The starting design is an antibody Fv set against a fimbrial protein from Pseudoalteromonas.

Target: MNKIKFLTLLLAFSGTVNASCNKYACEGVSNVVFSSVVATTDEVKIKFHEGTDATLSCSLDNDNAALLNSQSANYRNMQSMLLTAIAANLPIALKFDNTSPICEVESIEVKVVE

Starting design: VH: EVQLVQSGAEVKKPGSSVKVSCKASGGTSSRYWISWVRQAPGQGLEWMGVIDPTYGRTNYAQKFQGRVTITADESTSTAYMELSSLRSEDTAVYYCARTEGAGGLLAYWGQGTLVTVSS VL: NFMLTQPHSVSESPGKTVTISCTRSSGSIEDQNYQWYQQRPGSAPTTVIYEDSKRPSGVPDRFSGSIDSSSNSASLTISGLKTEDEADYYCQSFSGSPYAVVFGGGTKLTVL

Co-folded model of the target and the binder:
Amino acid sequence: MNKIKFLTLLLAFSGTVNASCNKYACEGVSNVVFSSVVATTDEVKIKFHEGTDATLSCSLDNDNAALLNSQSANYRNMQSMLLTAIAANLPIALKFDNTSPICEVESIEVKVVE
Amino acid sequence: EVQLVQSGAEVKKPGSSVKVSCKASGGTSSRYWISWVRQAPGQGLEWMGVIDPTYGRTNYAQKFQGRVTITADESTSTAYMELSSLRSEDTAVYYCARTEGAGGLLAYWGQGTLVTVSS
Amino acid sequence: NFMLTQPHSVSESPGKTVTISCTRSSGSIEDQNYQWYQQRPGSAPTTVIYEDSKRPSGVPDRFSGSIDSSSNSASLTISGLKTEDEADYYCQSFSGSPYAVVFGGGTKLTVL
Repeated sequence: MNKIKFLTLLLAFSGTVNASCNKYACEGVSNVVFSSVVATTDEVKIKFHEGTDATLSCSLDNDNAALLNSQSANYRNMQSMLLTAIAANLPIALKFDNTSPICEVESIEVKVVE
Repeated sequence: EVQLVQSGAEVKKPGSSVKVSCKASGGTSSRYWISWVRQAPGQGLEWMGVIDPTYGRTNYAQKFQGRVTITADESTSTAYMELSSLRSEDTAVYYCARTEGAGGLLAYWGQGTLVTVSS
Repeated sequence: NFMLTQPHSVSESPGKTVTISCTRSSGSIEDQNYQWYQQRPGSAPTTVIYEDSKRPSGVPDRFSGSIDSSSNSASLTISGLKTEDEADYYCQSFSGSPYAVVFGGGTKLTVL
């Protein structure tokens, strides 16, 4: 994301476009909401941009990431929706499990392009 | 119902270490964190740190960084807090508390363990 | 990162109403949950309010919690004061990254 200088014809984006988060959810266009998605042996992690976590009631891990636990009943559907949204940079809303002190994704909503 | 039972009171000399245990029983929640909170005589509550027993992740208050170690043994449902290089100012009641759910609520508290540091 | 400031003490007569404030030093009060704990001498704290305004089972409805965005504060209100309400009261919030619990300094409630 760094290294590209856009001269004269750029709209002046002030660089404050952030995910819209409250205590239990984050939403926005996919590349605004997260910086990467990482698959490990046991789980998929959703890494957020720095500063996203200020309003969340759950804790992100040391990598600034939320968890998509592979033991969730709807894990494969949620993973597929996540990957689809990333590939097309679609609007996405993530809700976190309010019964967990760690940020674990409870639901994913992918919105059609507006 | 969740119960947290802590080890008994201790008297320690300055410069030594103390390790307080906190055994959980009851309850069915699979996701919780254990915090340690202390209270010096006549003073307020002071958060020391937390452990996620499932993943072994810890975070410590900056004031205690380097002196506190929090561990957990899931096979015995027991968390431990060890505080080293004790000083007289560390005389306090030490509580374990269990966080269930988001939002940082300390839903269940142990009975407290008095640690007295004196020469 | 932020501090919670409470009055050191408050007092009021039985049957009256008292409000204990908890002011957040930075960031918005609305962005996190606020809990209130009651602590009697020699005992562990117990929850009287969680998630700003909710009461655990067994806590009387004369205990209420509220948020005031204009003063950036949370409040515990106890109506119909009883002598058994005499205790220390702590507000609490937290930070999610890194996870940290933040307590207010505590308020001694005297019922006279």

The Fv sits mostly on target loops. Heavy-chain W33 rests on target S59 and P101, CDR-H3 makes backbone hydrogen bonds with target S57 and N98, and the light chain covers target K23, Y24 and the stretch around A54. Numbering is sequential along each chain.

All structures and outcomes here are computed, so each verdict describes a predicted interface that no experiment has tested. Every variant is built from and compared with the best design so far, called the template.

## Variant 1: Moving tyrosines

Q: Heavy-chain Y32 grazes target P101, heavy-chain G101 skims the target's N98–P101 loop, and light-chain D31 rests on target T55. Do heavy-chain Y32G and G101Y with light-chain D31Y improve predicted binding?

A: No, it is predicted to bind worse. No reliable pose emerges, so there are no contacts to explain why.

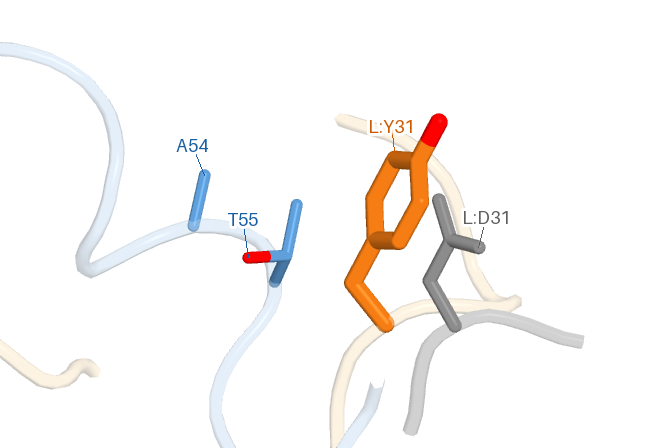
Light-chain D31Y beside target A54 and T55, with the old side chain gray, the new one orange and target residues blue. Dashes in these pictures mark polar contacts in a single prediction; the text follows the consensus of the predictions, so the two can differ.

## Variant 2: Heavy-chain charges

Q: Heavy-chain R31 forms a salt bridge with target E104, heavy-chain G101 skims the target loop, and heavy-chain L106 makes no lasting contact. Do R31K, G101R and L106M reduce predicted affinity?

A: Yes, modelled affinity seems to decrease, and the pose is uncertain. Lysine may replace arginine imperfectly against target E104, but the three changes cannot be separated.

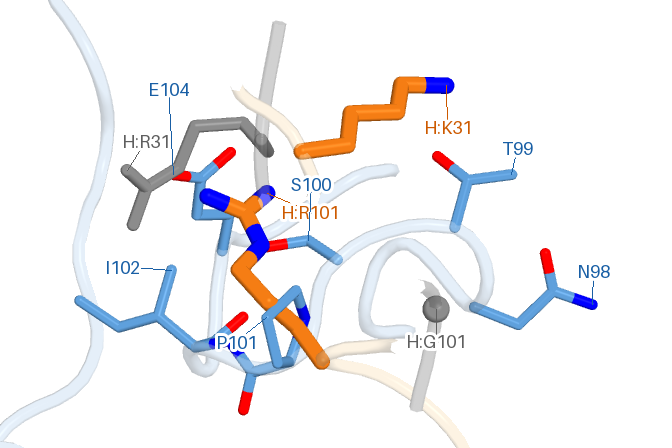
Heavy-chain G101R and R31K overlaid on the template's pose, near target N98–I102 and E104.

## Variant 3: The CDR-H3 glycines

Q: Heavy-chain G101 brushes target N98–P101, while heavy-chain G103 bonds backbone to backbone with target S57. Would G101P and G103K be expected to mature affinity?

A: No, they erode predicted affinity, leaving no dependable pose. The loop may need backbone shapes that proline or lysine cannot easily adopt.

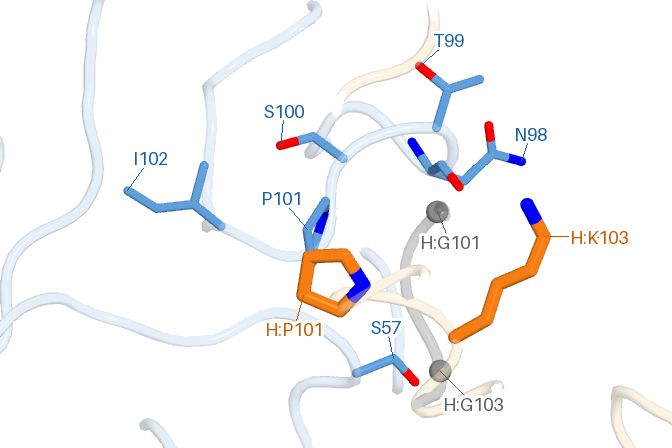
Heavy-chain G101P and G103K overlaid on the template's pose, near target S57 and N98–I102.

## Variant 4: Two light-chain loops

Q: Light-chain E51 grazes target Y24, and light-chain S97 lies against target D53. Is predicted binding lower or higher after E51L and S97T?

A: Lower, by the computation. One change removes a charge and the other adds a methyl group, but without a trustworthy pose the cause stays open.

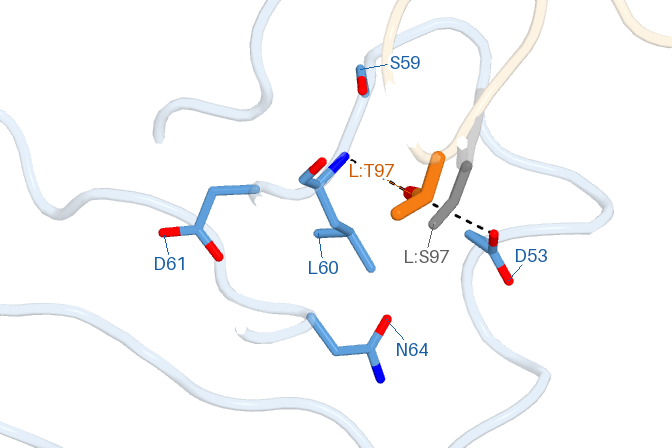
Light-chain S97T with target D53, S59–D61 and N64.

## Variant 5: A glycine, a ring and an acid

Q: Heavy-chain Y32 brushes target P101, while light-chain D31 and S97 meet target T55 and D53. Does heavy-chain Y32G with light-chain D31F and S97D make a better predicted binder?

A: No, computed binding is worse and the placement is unclear. The new aspartate might repel target D53. This variant also shares the first one's losses of heavy-chain Y32 and light-chain D31.

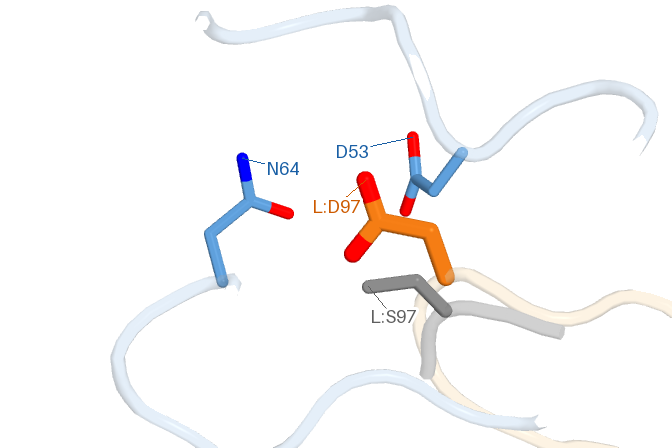
Light-chain S97D overlaid on the template's pose, near target D53 and N64.

## Variant 6: CDR-H2 and CDR-L1

Q: Heavy-chain R57 only just reaches target E43 and I102. Light-chain N33 hydrogen-bonds to target K23 and Y24. Do heavy-chain R57K and light-chain N33F reduce predicted affinity?

A: No, modelled affinity seems to increase greatly, and this becomes the template. Light-chain F33 nestles against target K23, Y24, S57 and N98, while heavy-chain K57 hydrogen-bonds to target S59 and the L60 backbone. Light-chain Q32 loses its bond to target A54.

A ring covering the target's tyrosine and lysine stem may be worth more than hydrogen bonds that water can also supply. Either change could account for the gain, though.

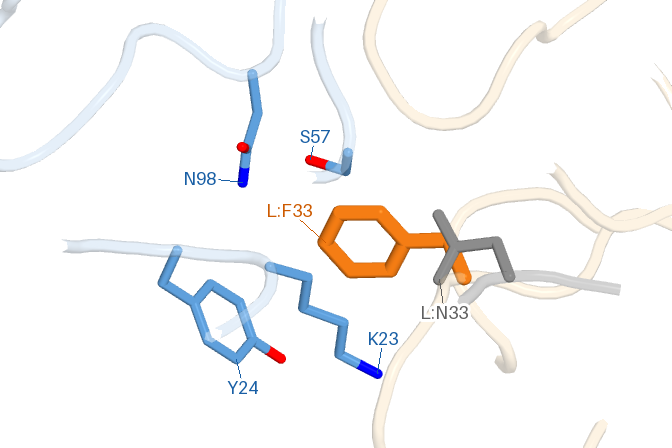
Light-chain N33F among target K23, Y24, S57 and N98.

## Variant 7: Around the target's P101

Q: Heavy-chain R31 now touches target I102 besides pairing with E104. Heavy-chain G101 skims target N98–P101, and light-chain Y99 rests on target S59. Would heavy-chain R31Y and G101R with light-chain Y99M be expected to mature affinity?

A: Yes, predicted affinity matures, and all three enter the template. Heavy-chain Y31 spreads over target P101, I102 and E104, heavy-chain R101 meets target T99, and light-chain M99 hardly reaches target S59. Nearby, heavy-chain D52 gains a hydrogen bond to target S59, heavy-chain Y55 meets target L60, and heavy-chain W33 trades target I102 for C58.

Broad aromatic contact plausibly repays the lost salt bridge. Heavy-chain G101R also appeared in variant 2, so it does not guarantee a gain.

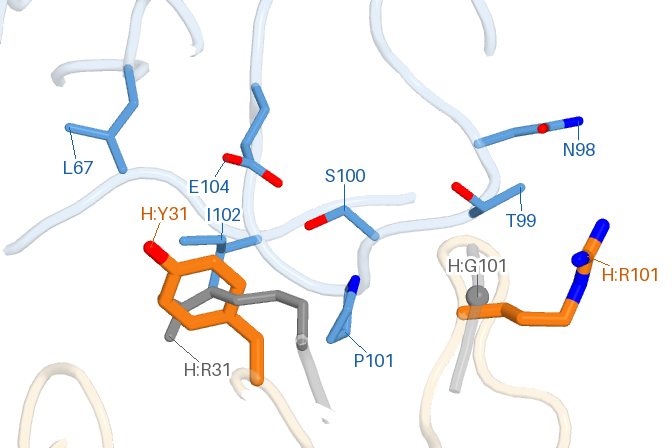
Heavy-chain R31Y and G101R with target L67, N98–I102 and E104.

## Variant 8: Three polar side chains

Q: Heavy-chain D52 hydrogen-bonds to target S59, the light-chain Q32 backbone bonds to target K23, and light-chain S97 now sits on target A54. Is predicted binding lower or higher after heavy-chain D52I with light-chain Q32N and S97A?

A: It is predicted to be higher, and all three carry forward. Both light-chain contacts persist, while heavy-chain I52 only brushes target S59 and I102. Heavy-chain W33 leaves target C58 and gains a hydrogen bond to the target's P101 backbone, so the benefit may be indirect.

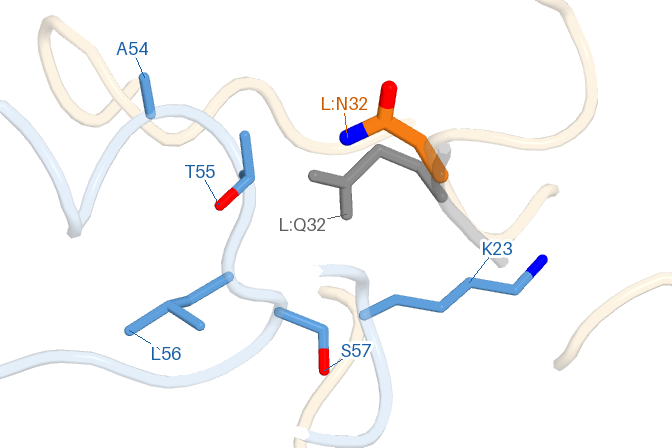
Light-chain Q32N with target K23 and A54–S57.

## Variant 9: Two aromatics and a glutamate

Q: Heavy-chain W33 lies on target S59 and P101, heavy-chain Y55 covers target L60, D61 and I102, and the light-chain E30 backbone bonds to target K23. Do heavy-chain W33L and Y55F with light-chain E30G improve predicted binding?

A: No, it is predicted to bind far worse, with no settled pose. One likely contributor is that leucine lacks tryptophan's broad face and hydrogen-bonding ring NH.

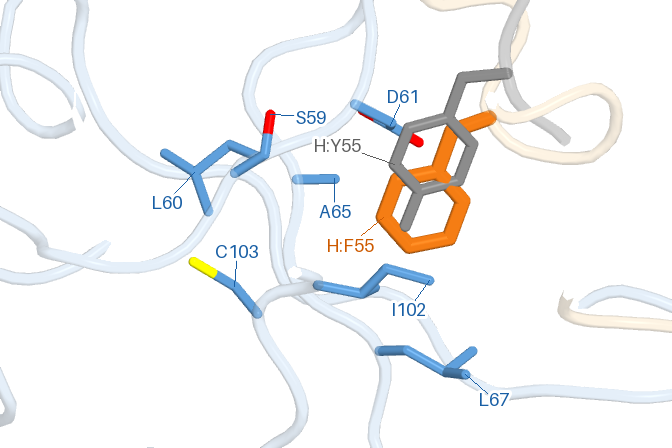
Heavy-chain Y55F with target residues including S59, L60, D61 and I102.

## Variant 10: Two phenylalanines

Q: Heavy-chain Y55 covers target L60, D61 and I102 and bonds through its backbone to target N62. Heavy-chain L106 has no stable contact. Do Y55F and L106F reduce predicted affinity?

A: No, computed affinity seems steady, and the template stays. Heavy-chain F55 keeps the same contacts, and F106 still has no stable partner. The hydroxyl looks dispensable, which points to the other changes in variant 9.

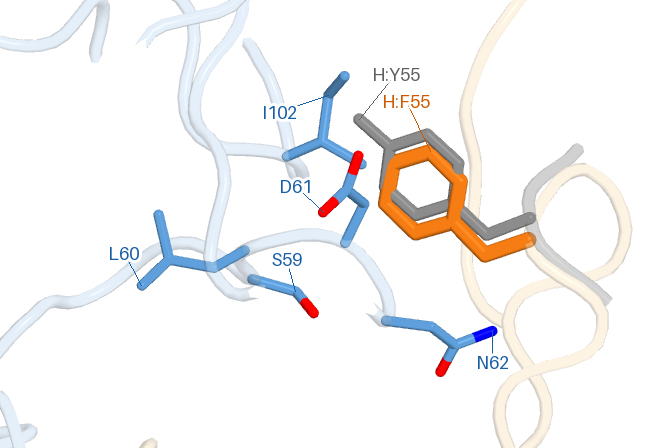
Heavy-chain Y55F with target S59–N62 and I102.

## Variant 11: CDR-H1 and both third loops

Q: Heavy-chain W33 holds target S59 and P101, heavy-chain A107 makes no lasting contact, and light-chain A97 sits on target A54. Would heavy-chain W33L and A107S with light-chain A97G be expected to mature affinity?

A: No, predicted affinity erodes. Heavy-chain L33 still touches target P101 but loses the hydrogen bond and the S59 contact. Heavy-chain A102 loses its backbone bonds to target N98 and S100, and heavy-chain Y31 leaves target E104. Light-chain G97 gains a backbone bond to target A54 and light-chain P98 settles on target S57–S59, apparently too little to compensate.

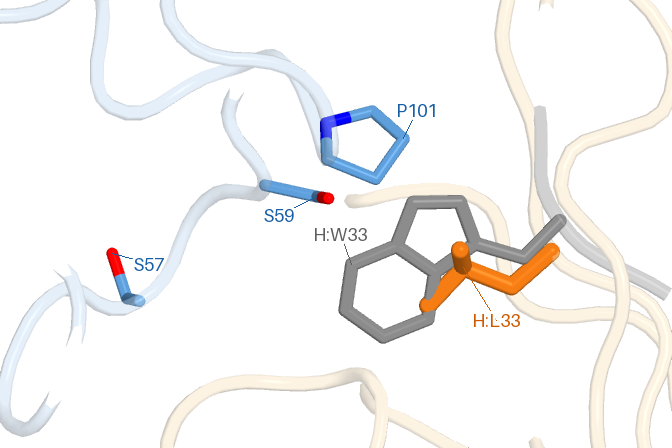
Heavy-chain W33L with target S57, S59 and P101.

## Variant 12: Redistributing bulk

Q: Heavy-chain I52 grazes target S59 and I102, heavy-chain T99 grazes target P101, and light-chain F33 covers target K23, Y24 and S57. Is predicted binding lower or higher after heavy-chain I52R and T99S with light-chain F33G?

A: Much lower in the prediction, with no credible pose. Removing the ring probably leaves a gap, though the long arginine could also crowd the interface.

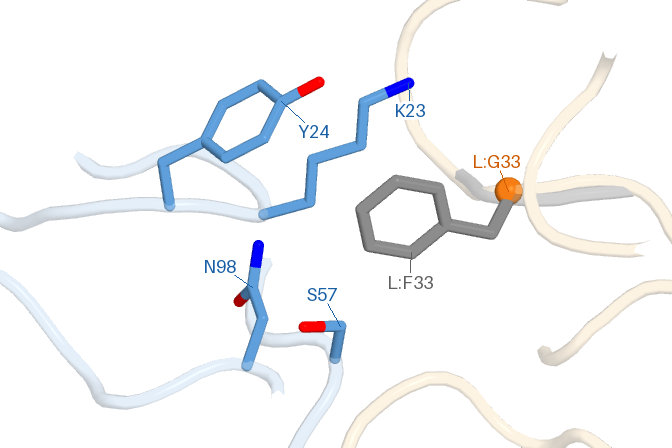
Light-chain F33G overlaid on the template's pose, near target K23, Y24, S57 and N98.

## Variant 13: A new combination

Q: Heavy-chain W33 contacts target S59 and P101, heavy-chain A107 has no steady partner, and the light-chain E30 backbone bonds to target K23. Do heavy-chain W33L and A107S with light-chain E30G improve predicted binding?

A: No, computed binding is far worse and the pose is unresolved. Variant 11 had the same heavy-chain changes and fell less. Light-chain E30G may loosen the loop holding target K23, or light-chain A97G may have cushioned that earlier loss.

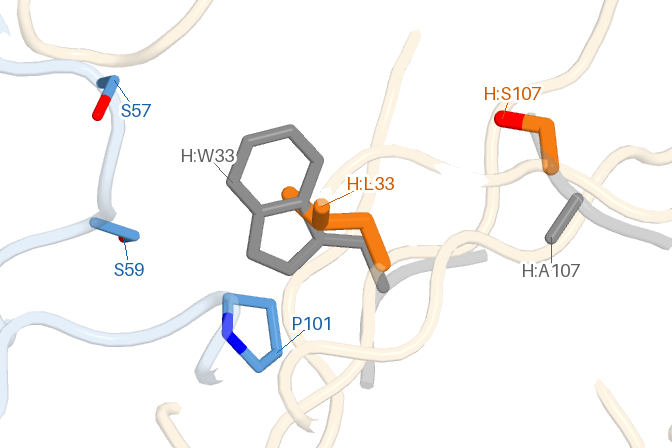
Heavy-chain W33L and A107S overlaid on the template's pose, with target S57, S59 and P101.

## Variant 14: Larger side chains

Q: Heavy-chain A102 touches target S57 and bonds to the N98 and S100 backbone. Light-chain F33 covers target K23, Y24 and S57, and light-chain G96 skims target D53, A54 and L56. Does heavy-chain A102S with light-chain F33W and G96R reduce predicted affinity?

A: Yes, modelled affinity seems to drop sharply. All three side chains grow, so crowding is plausible, but no firm pose shows where.

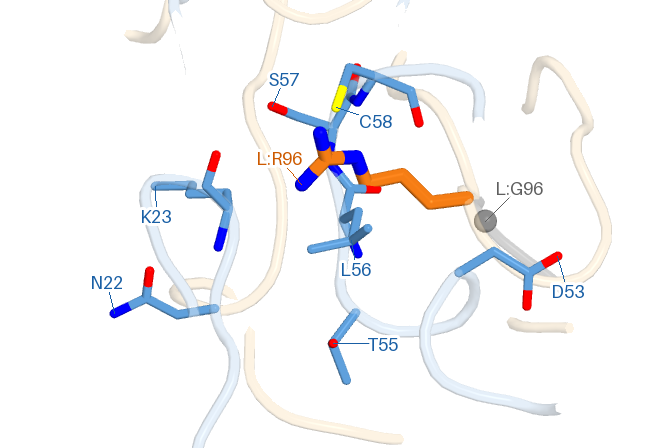
Light-chain G96R overlaid on the template's pose, near target K23, D53 and T55–C58.

## Variant 15: A hydroxyl and a charge

Q: Heavy-chain Y32 brushes target P101, and heavy-chain E100 brushes target T99–P101. Would Y32F and E100L be expected to mature affinity?

A: No, predicted affinity erodes badly, and no clear pose remains. Such faint contacts do not explain the loss. Perhaps these polar groups help shape the antibody's own loops.

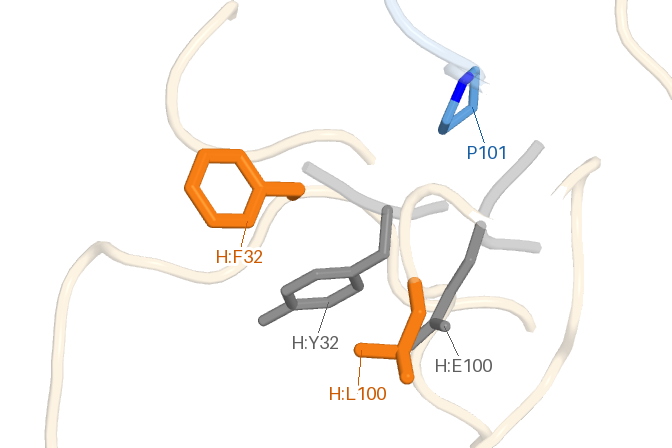
Heavy-chain E100L and Y32F beside target P101.

## What this target wants

The best design is variant 8, predicted to bind far better than the start and modelled with a confident interface. It carries heavy-chain R31Y, D52I, R57K and G101R, plus light-chain Q32N, N33F, S97A and Y99M.

Final design: VH: EVQLVQSGAEVKKPGSSVKVSCKASGGTSSYYWISWVRQAPGQGLEWMGVIIPTYGKTNYAQKFQGRVTITADESTSTAYMELSSLRSEDTAVYYCARTERAGGLLAYWGQGTLVTVSS VL: NFMLTQPHSVSESPGKTVTISCTRSSGSIEDNFYQWYQQRPGSAPTTVIYEDSKRPSGVPDRFSGSIDSSSNSASLTISGLKTEDEADYYCQSFSGAPMAVVFGGGTKLTVL

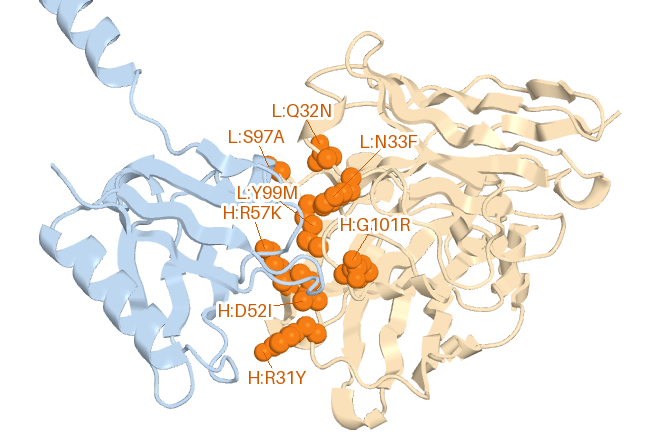
The final complex, with the target pale blue, the binder pale orange and side chains that differ from the start as orange spheres.

The predictions favor aromatic rings laid across the target's loops, though changes always came in groups and each position's role is inferred. Heavy-chain Y31 covers target L67, P101, I102 and E104, and heavy-chain W33 both touches and hydrogen-bonds to target P101. Heavy-chain position 55 takes tyrosine or phenylalanine over target L60, while light-chain F33 fits target K23, Y24 and S57.

Polar anchors surround these rings. Heavy-chain K57 bonds to the target's L60 backbone, and small heavy-chain A102 and G103 pair with the backbone of target N98, S100 and S57. Target K23 is held by a salt bridge from light-chain D52 and by the backbones of light-chain E30 and N32.

The predictions disfavor designs that shrink position 33 in either chain, put glycine at light-chain 30, or add bulk at heavy-chain 102 and 103 or light-chain 96. They also lean toward keeping heavy-chain Y32 and E100 and light-chain D31, despite their modest contacts.